Engineer: The target is a PadR family transcriptional regulator from the Bacteroidota/Chlorobiota group.

Target sequence: MITRSLATATLRPMVLALLDGRPEYGYQIIARIRKLSGGEIDWTTGTLYPFLHGLENEGLVESFWQAAESAPRRKYYRLTPAGERALEAERTQWQQVHAMLAPLFAGGR

Starting nanobody sequence: QVQLVESGGALVQPGGSLRLSCAASGFTVSKHSMRWYRQAPGKEREWVAGMNKYIDELSYEDSVKGRFTISRDDARNTVYLQMNSLKPEDTAVYYCNVNFDGEYWGQGTQVTVSS

A model of the two together, with the target as the first chain:
């Protein structure tokens, strides 16, 4: 099980990546993060919504309201062009972290 | 410069099929997330399908899932939307979209499903 601090550090790249190509609402974002992490990451709305609000203030996502025929009106989030650029920067940084650590661990026979 | 050109829209009967094309120039489609949207008369534009390049995922709005398929041809730099089992409620102008330094949209292609 990964630590809370490491899980928190992944929130930004995971949320941005999940919004790429598809608008999503908060409960669905939580459910998808839990599935992708194999249950290791199970954030609440109390954690996710302040984080999404922060991304919106940075101009990386934008929100809109949409009703479905059989569901209550939901607040959806979508990636802005700035958000897509930030996502690519996140991917590059995590690749760099992996490149630094992987050789150090590979010697453990 | 970035350009998106949609084609393939037509008038079809309910239950019919169409394949929409989005020819891209000024960028490589395989390096970006590509999306289809549609706008019915008097309604706001709504997302239909998308390709997420980061998690290698294809996704669909609930009402089209199982009927529509997004794909791409990298050699032609073109994205497709295969639409099967078309319904009158699928009637709309269909747009493809890519974002990177701004929002880019095509001119749209009209799909009309009517008996």
């Amino acid at each position: 099980m990964i630590t809370r601090s490491l899980a928190t550090a992944t929130l930004r790249p995971m949320v941005l990546a999940l919004l790429d190509g598809r608008p999503e609402y908060g409960y669905q974002i939580i459910a998808r993060i839990r599935k992708l992490s194999g249950g290791e990451i199970d954030w609440t709305t109390g954690t996710l919504y302040p984080f999404l609000h922060g991304l919106e203030n940075e101009g990386l996502v934008e929100s809109f309201w949409q009703a479905a025929e059989s569901a209550p009106r939901r607040k959806y989030y979508r990636l802005t062009p700035a958000g897509e650029r930030a996502l690519e920067a996140e991917r590059t940084q995590w690749q760099q972290v992996h490149a630094m650590l992987a050789p150090l661990f590979a010697g453990g026979r | 410069q970035v350009q998106l050109v949609e084609s393939g829209g037509a008038l079809v009967q309910p239950g019919g099929s169409l394949r929409l094309s989005c020819a891209a120039s000024g960028f490589t489609v395989s390096k970006h997330s590509m999306r289809w949207y549609r706008q019915a008369p008097g309604k706001e534009r709504e997302w239909v399908a998308g390709m997420n390049k980061y998690i290698d995922e294809l996704s669909y709005e609930d009402s089209v899932k199982g009927r529509f398929t997004i794909s791409r041809d990298d050699a032609r730099n073109t994205v497709y939307l295969q639409m099967n089992s078309l319904k009158p409620e699928d009637t709309a102008v269909y747009y493809c979209n890519v974002n990177f330094d701004g929002e880019y949209w095509g001119q749209g292609t009209q799909v009309t499903v009517s008996s």

Analyst: All structures and binding outcomes here are computed predictions, not laboratory measurements.

Engineer: Numbering sequentially along each chain, does Gly102→Ser in the binder's CDR3 strengthen binding?

Analyst: No, predicted binding stays about the same. Glycine only grazes the target's Pro81, and serine does likewise, with no target partner for its hydroxyl. The starting design remains the current lead.

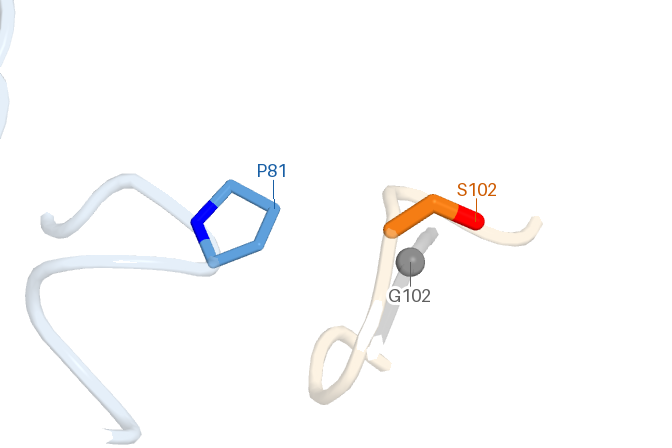
Gly102→Ser beside target Pro81, with the old residue in gray, the new side chain in orange and the target in blue. In every panel, a dashed line is a polar contact in that particular model; the text counts only contacts that most of the models share.

Engineer: What does Ile55→Gly in CDR2 do to affinity?

Analyst: It sharply reduces predicted affinity. Ile55 only brushes the target's Leu18 and Arg32, yet the mutant has no reliable bound pose. Such light contacts hardly explain the loss. Glycine may loosen a loop whose neighbouring residues need to be held in place.

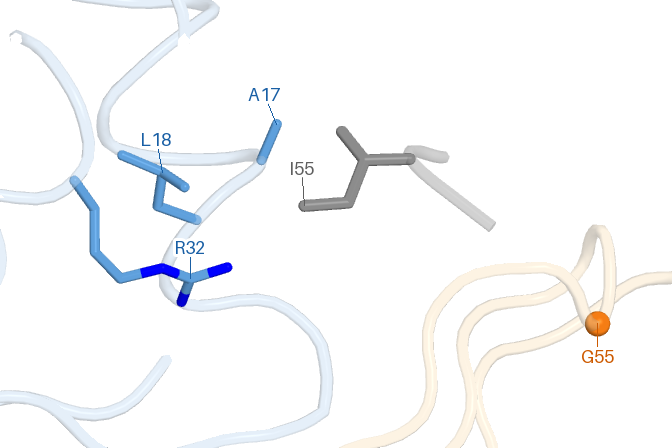
Ile55→Gly, laid onto the earlier design's pose, with target Ala17, Leu18 and Arg32.

Engineer: Can I order Glu57→Thr without worrying about losing binding?

Analyst: No, binding is expected to drop. This CDR2 glutamate forms a salt bridge with the target's Arg32, and the mutant cannot be placed with confidence. Threonine is shorter and uncharged, so losing that charge pair is the likely cause.

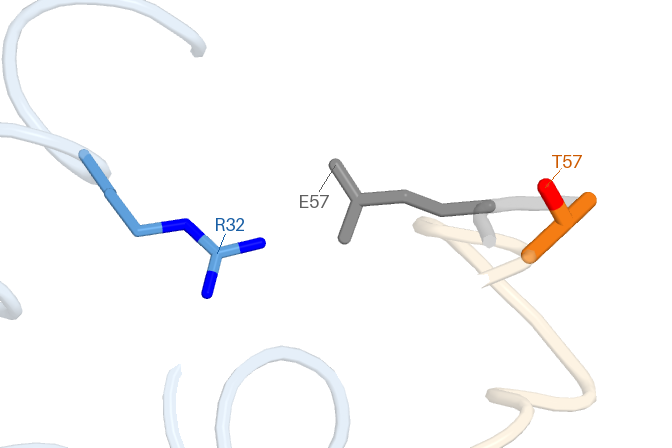
Glu57→Thr with target Arg32.

Engineer: Tell me whether Ser59→His affects binding.

Analyst: It seems to: modelled binding weakens. Ser59 in CDR2 rests against the target's Arg22, and with histidine the binding arrangement becomes uncertain. The ring may be too bulky for a spot that suits serine.

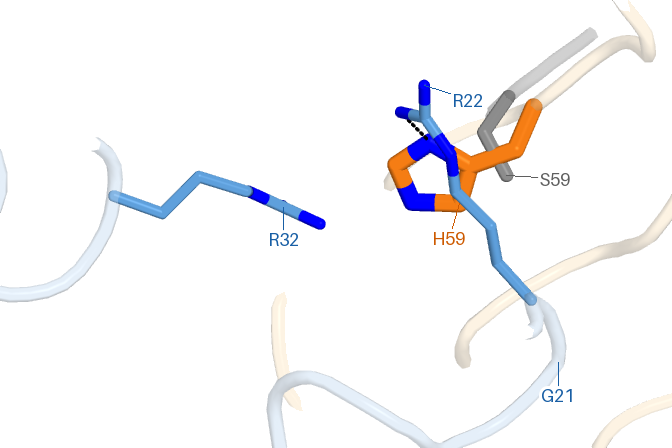
Ser59→His with target Gly21, Arg22 and Arg32.

Engineer: If the Gly102→Lys mutant were built, would it beat the current lead?

Analyst: Most likely, yes, according to the prediction. Lysine only skims the target's Pro81, as glycine does, but contacts shift elsewhere. The binder's Asn99 gains a hydrogen bond to the backbone of target Leu79, its Asp101 backbone bonds to target Arg85, and its Glu103 forms a salt bridge with target Arg78. The bridge from binder Lys53 to target Glu88 is lost.

Since serine makes no difference here, lysine's length or charge may help indirectly by settling CDR3 into a better position. This mutant becomes the current lead.

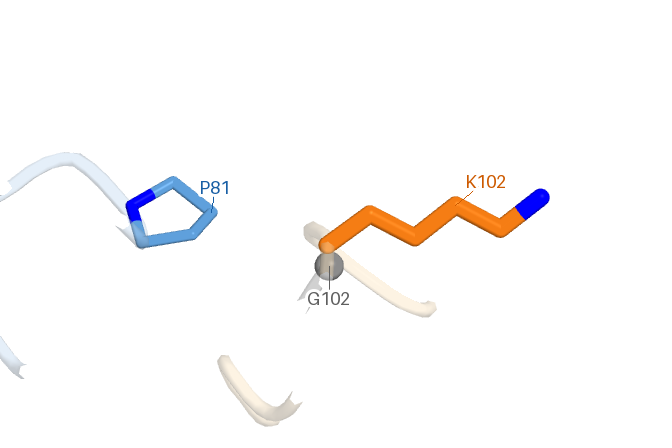
Gly102→Lys with target Pro81.

Engineer: Is Asn52→Glu/Tyr54→Leu/Glu103→Gly harmful or helpful to the complex?

Analyst: It is predicted to be very harmful, and no convincing complex emerges. In the current lead, Asn52 in CDR2 hydrogen bonds to the target backbone at Ala17 and Asp20. Nearby, the binder's Tyr54 lies against target Asp20, Leu87, Glu88 and Arg91 and hydrogen bonds to Glu88, while its Glu103 pairs with target Arg78.

Glutamate at 52 would put negative charge beside an aspartate, leucine lacks tyrosine's ring and hydroxyl, and glycine cannot make a salt bridge. Any of these could contribute.

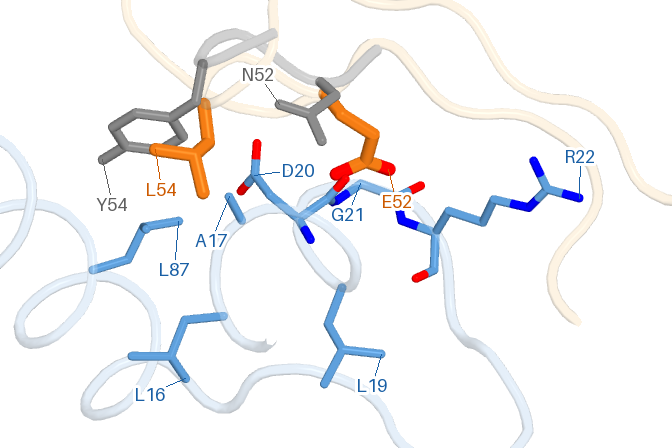
Asn52→Glu/Tyr54→Leu, laid onto the earlier design's pose, with target residues including Ala17, Asp20 and Leu87.

Engineer: Does Arg35→Phe in CDR1 strengthen binding?

Analyst: No, predicted binding gets much weaker. Arg35 forms salt bridges with the target's Asp20 and Glu84 and sits against its Gly21. With phenylalanine there is no dependable pose, probably because a nonpolar ring leaves that acidic patch without a positive partner.

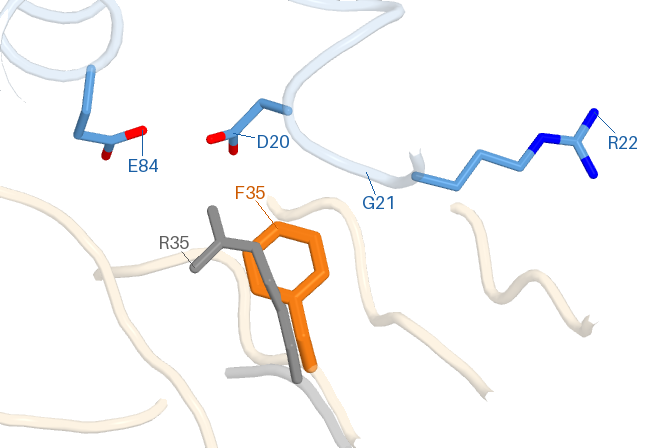
Arg35→Phe with target Asp20, Gly21, Arg22 and Glu84.

Engineer: What happens to affinity with Arg35→Lys/Gly50→Lys/Asn99→Leu?

Analyst: Computed affinity falls steeply, and the binder's placement is unresolved. Lysine keeps the charge at 35 but lacks arginine's broad, flat tip for engaging the target's Asp20 and Glu84. Gly50 in CDR2 just reaches target Gly21, so a long side chain there may crowd the interface. Leucine at 99 cannot reproduce the amide's hydrogen bonding, where the binder's Asn99 engages target Glu84 and the Leu79 backbone. These effects cannot be separated.

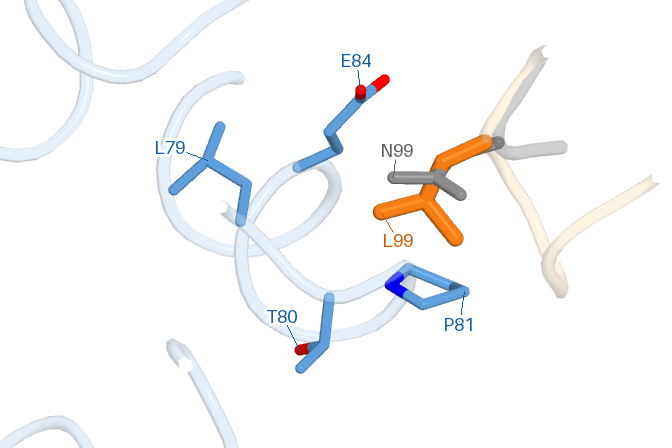
Asn99→Leu, laid onto the earlier design's pose, with target Leu79, Thr80, Pro81 and Glu84.

Engineer: Can I order Ile55→Leu without losing binding?

Analyst: Yes, binding is predicted to hold steady. Isoleucine grazes the target's Arg32, whereas leucine settles against its Leu18. The binder's Phe100 gains a backbone hydrogen bond to target Arg85, but its Asn99 loses the bond to target Leu79. These changes may cancel out, and the current lead keeps isoleucine.

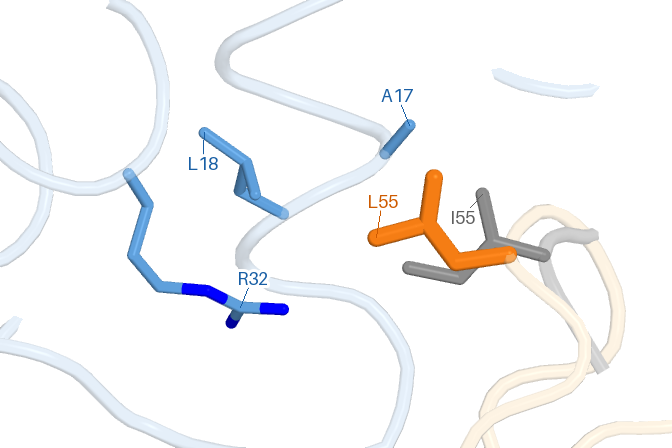
Ile55→Leu with target Ala17, Leu18 and Arg32.

Engineer: Tell me whether Lys53→Ile in CDR2 affects binding.

Analyst: It seems to: predicted binding improves. In the current lead, Lys53 no longer pairs with the target's Glu88 and offers only a backbone hydrogen bond to target Asp20. Isoleucine makes just slight contact with that aspartate, so the contacts do not explain the gain. A branched side chain might steady the loop. The mutation joins Gly102→Lys in the current lead.

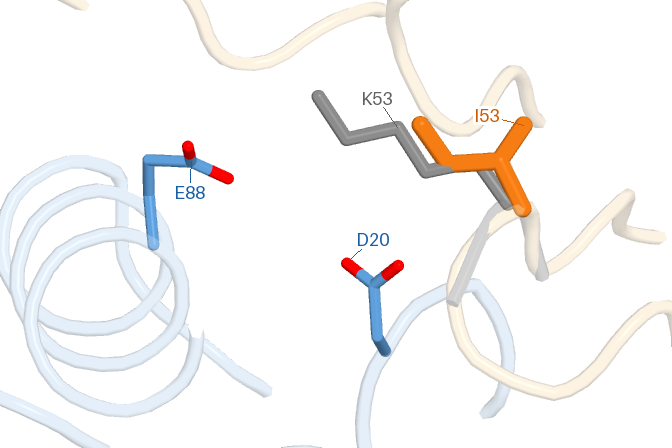
Lys53→Ile with target Asp20 and Glu88.

Engineer: Assuming Ser33→Ala/Ile55→Leu/Phe100→Leu were built, would it beat the current lead?

Analyst: Most likely, yes; it is predicted to bind better. At 33 in CDR1, serine's hydrogen bond to target Asp20 gives way to alanine packing against that residue. Position 55 goes from glancing contacts to hydrophobic packing with target Leu18. In CDR3, Phe100 only brushes target Pro81 and Arg85, while the leucine's backbone hydrogen bonds to that arginine.

The binder's Ile53 also gains a backbone bond to target Asp20, though its Arg35 loses the salt bridge to that residue and its Tyr54 stops packing against target Glu88. No single mutation can take the credit, and Ile55→Leu alone is neutral in an earlier background. All three are carried into the current lead.

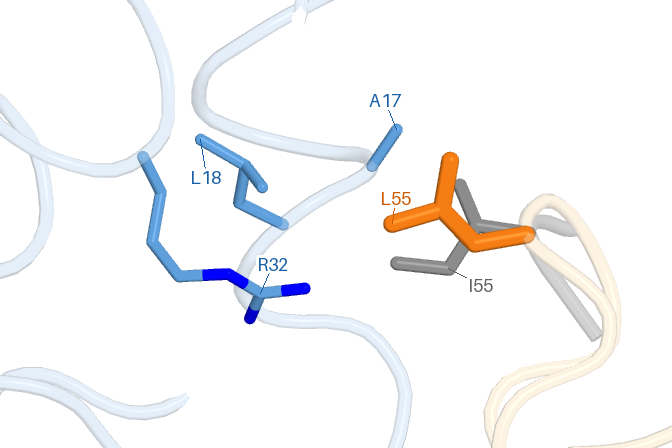
Ile55→Leu within the triple mutant, with target Ala17, Leu18 and Arg32.

Engineer: Is Arg35→Gly/Tyr54→Glu/Glu57→Pro harmful or helpful?

Analyst: Severely harmful in the prediction, which yields no trustworthy pose. The mutations remove the binder's salt bridges from Arg35 to target Glu84 and from Glu57 to target Arg32. They also replace the tyrosine ring with a negative charge near the target's Asp20 and Glu88, and proline may distort CDR2. The loss agrees with the single mutants at 35 and 57, but each mutation's share is unknown.

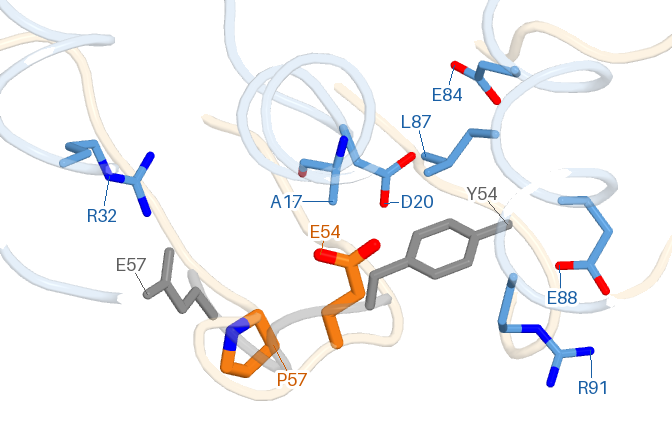
Tyr54→Glu/Glu57→Pro, laid onto the earlier design's pose, with target residues including Asp20, Arg32, Glu88 and Arg91.

Engineer: Does Asp56→Asn strengthen binding?

Analyst: No, modelled binding is about the same. Neither residue keeps a steady contact with the target from this CDR2 position, which may be why removing the charge matters so little. The current lead retains aspartate.

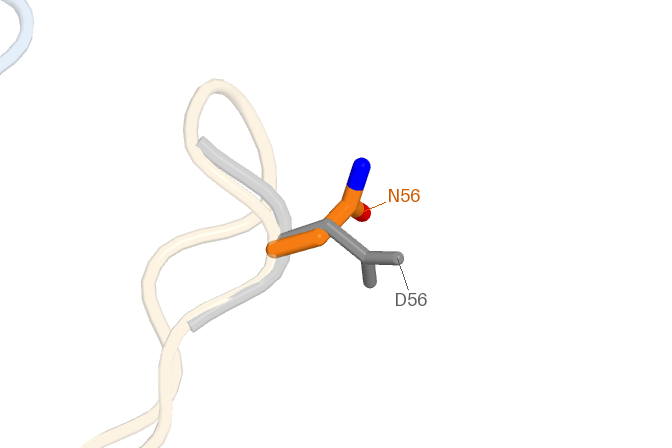
Asp56→Asn, with no target residue close enough to be drawn.

Engineer: What does Asn99→Glu in CDR3 do to affinity?

Analyst: It reduces predicted affinity. Asparagine hydrogen bonds to the target's Glu84 and Leu79 backbone, and rests on its Pro81 and Glu84. Glutamate keeps that packing, extends it to target Thr80 and gains a salt bridge with target Arg78. However, it loses the hydrogen bonds and brings a negative charge close to target Glu84. Those costs appear to outweigh the new bridge.

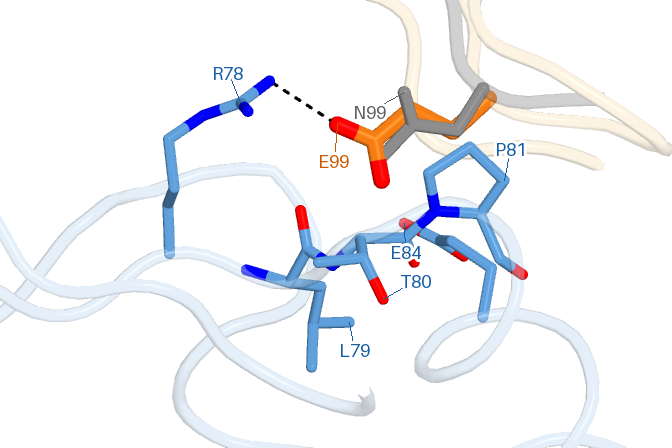
Asn99→Glu with target Arg78, Leu79, Thr80, Pro81 and Glu84.

Engineer: Can I order Ala33→Ser/Gly50→Asn/Lys102→Arg and expect to keep binding?

Analyst: No, predicted binding drops a long way. Serine restores its hydrogen bond to target Asp20. Asparagine at 50, where glycine makes little contact, bonds to the same residue's backbone and presses on target Gly21. Arginine at 102 skims target Pro81, as lysine does. The binder's Arg35 also regains its bridge to target Asp20, and its Leu55 reaches target Ala17.

Against that, the binder's framework Trp47 loses its hydrogen bond to the backbone of target Gly21, while target Asp20 loses packing from binder Asn52 and the backbone bond from binder Ile53. Filling the space at 50 may displace these neighbours, although this mutant does not isolate that change.

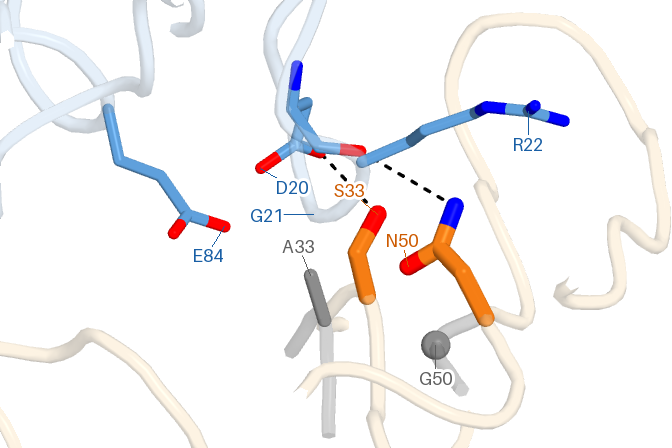
Ala33→Ser/Gly50→Asn with target Asp20, Gly21, Arg22 and Glu84.

Engineer: Tell me whether Asn52→Leu/Tyr54→Leu/Asn99→Asp affects binding.

Analyst: It seems to: computed binding weakens greatly, leaving no well-defined complex. Leucine at 52 has no amide to bond with the target backbone at Ala17 and Asp20. Leucine at 54 gives up the hydrogen bond to target Glu88 and the ring that lies against target Leu87 and Arg91. Aspartate at 99 would put an acid near target Glu84, as glutamate does. All three are plausible causes, and the current lead is unchanged.

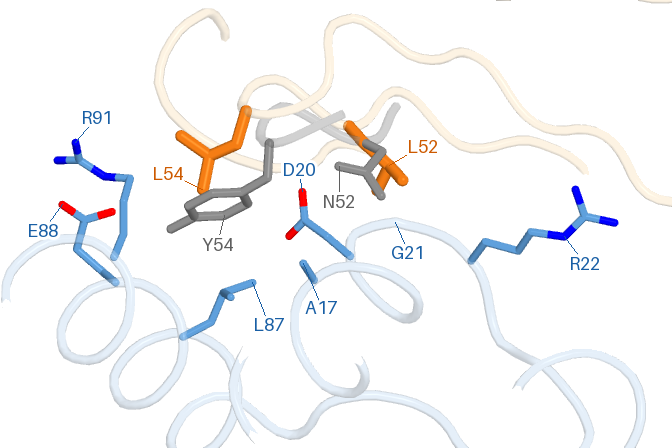
Asn52→Leu/Tyr54→Leu, laid onto the earlier design's pose, with target residues including Ala17, Asp20, Leu87, Glu88 and Arg91.

Engineer: Which design is best overall?

Analyst: The one carrying Ser33→Ala/Lys53→Ile/Ile55→Leu/Phe100→Leu/Gly102→Lys. It is predicted to bind far better than the starting nanobody, with a confidently modelled interface.

Final sequence: QVQLVESGGALVQPGGSLRLSCAASGFTVSKHAMRWYRQAPGKEREWVAGMNIYLDELSYEDSVKGRFTISRDDARNTVYLQMNSLKPEDTAVYYCNVNLDKEYWGQGTQVTVSS

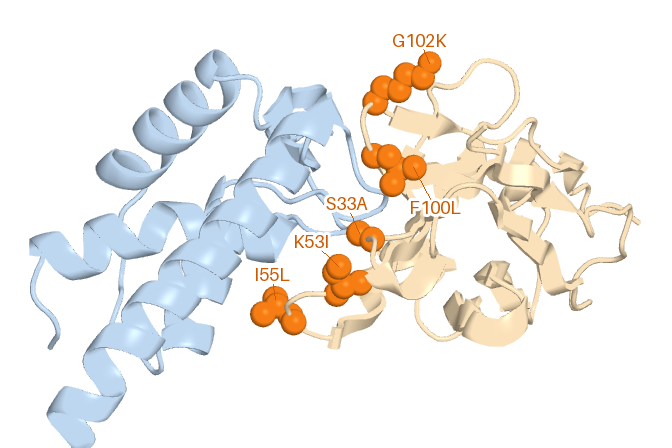
The whole final complex, with the target in pale blue, the binder in pale orange and the side chains that differ from the start as orange spheres.

Engineer: What does this target want from a binder?

Analyst: The predictions favor matched charges: binder Arg35 at the acidic patch around target Glu84, binder Glu57 opposite target Arg32, and binder Glu103 opposite target Arg78. They also favor neutral hydrogen bond donors, with the binder's Trp47 and Asn52 holding the target backbone between Ala17 and Gly21, and its Asn99 engaging target Leu79 and Glu84. The binder's Tyr54 supplies both a ring for packing and a bond to target Glu88. Single mutants support the choices at 35, 57 and 99. The case for 52, 54 and 103 rests on contacts and combined mutations, and that for 47 on contacts alone.

Around that core, the predictions favor a binder with Ile53 and Lys102, plus Ala33, Leu55 and Leu100 as a set. They argue against removing the charge at 35 or 57, placing an acid at 99, or using glycine at 55 or histidine at 59. More tentatively, they favor keeping glycine at 50. An added salt bridge can still come with weaker predicted binding when existing hydrogen bonds are lost along the way.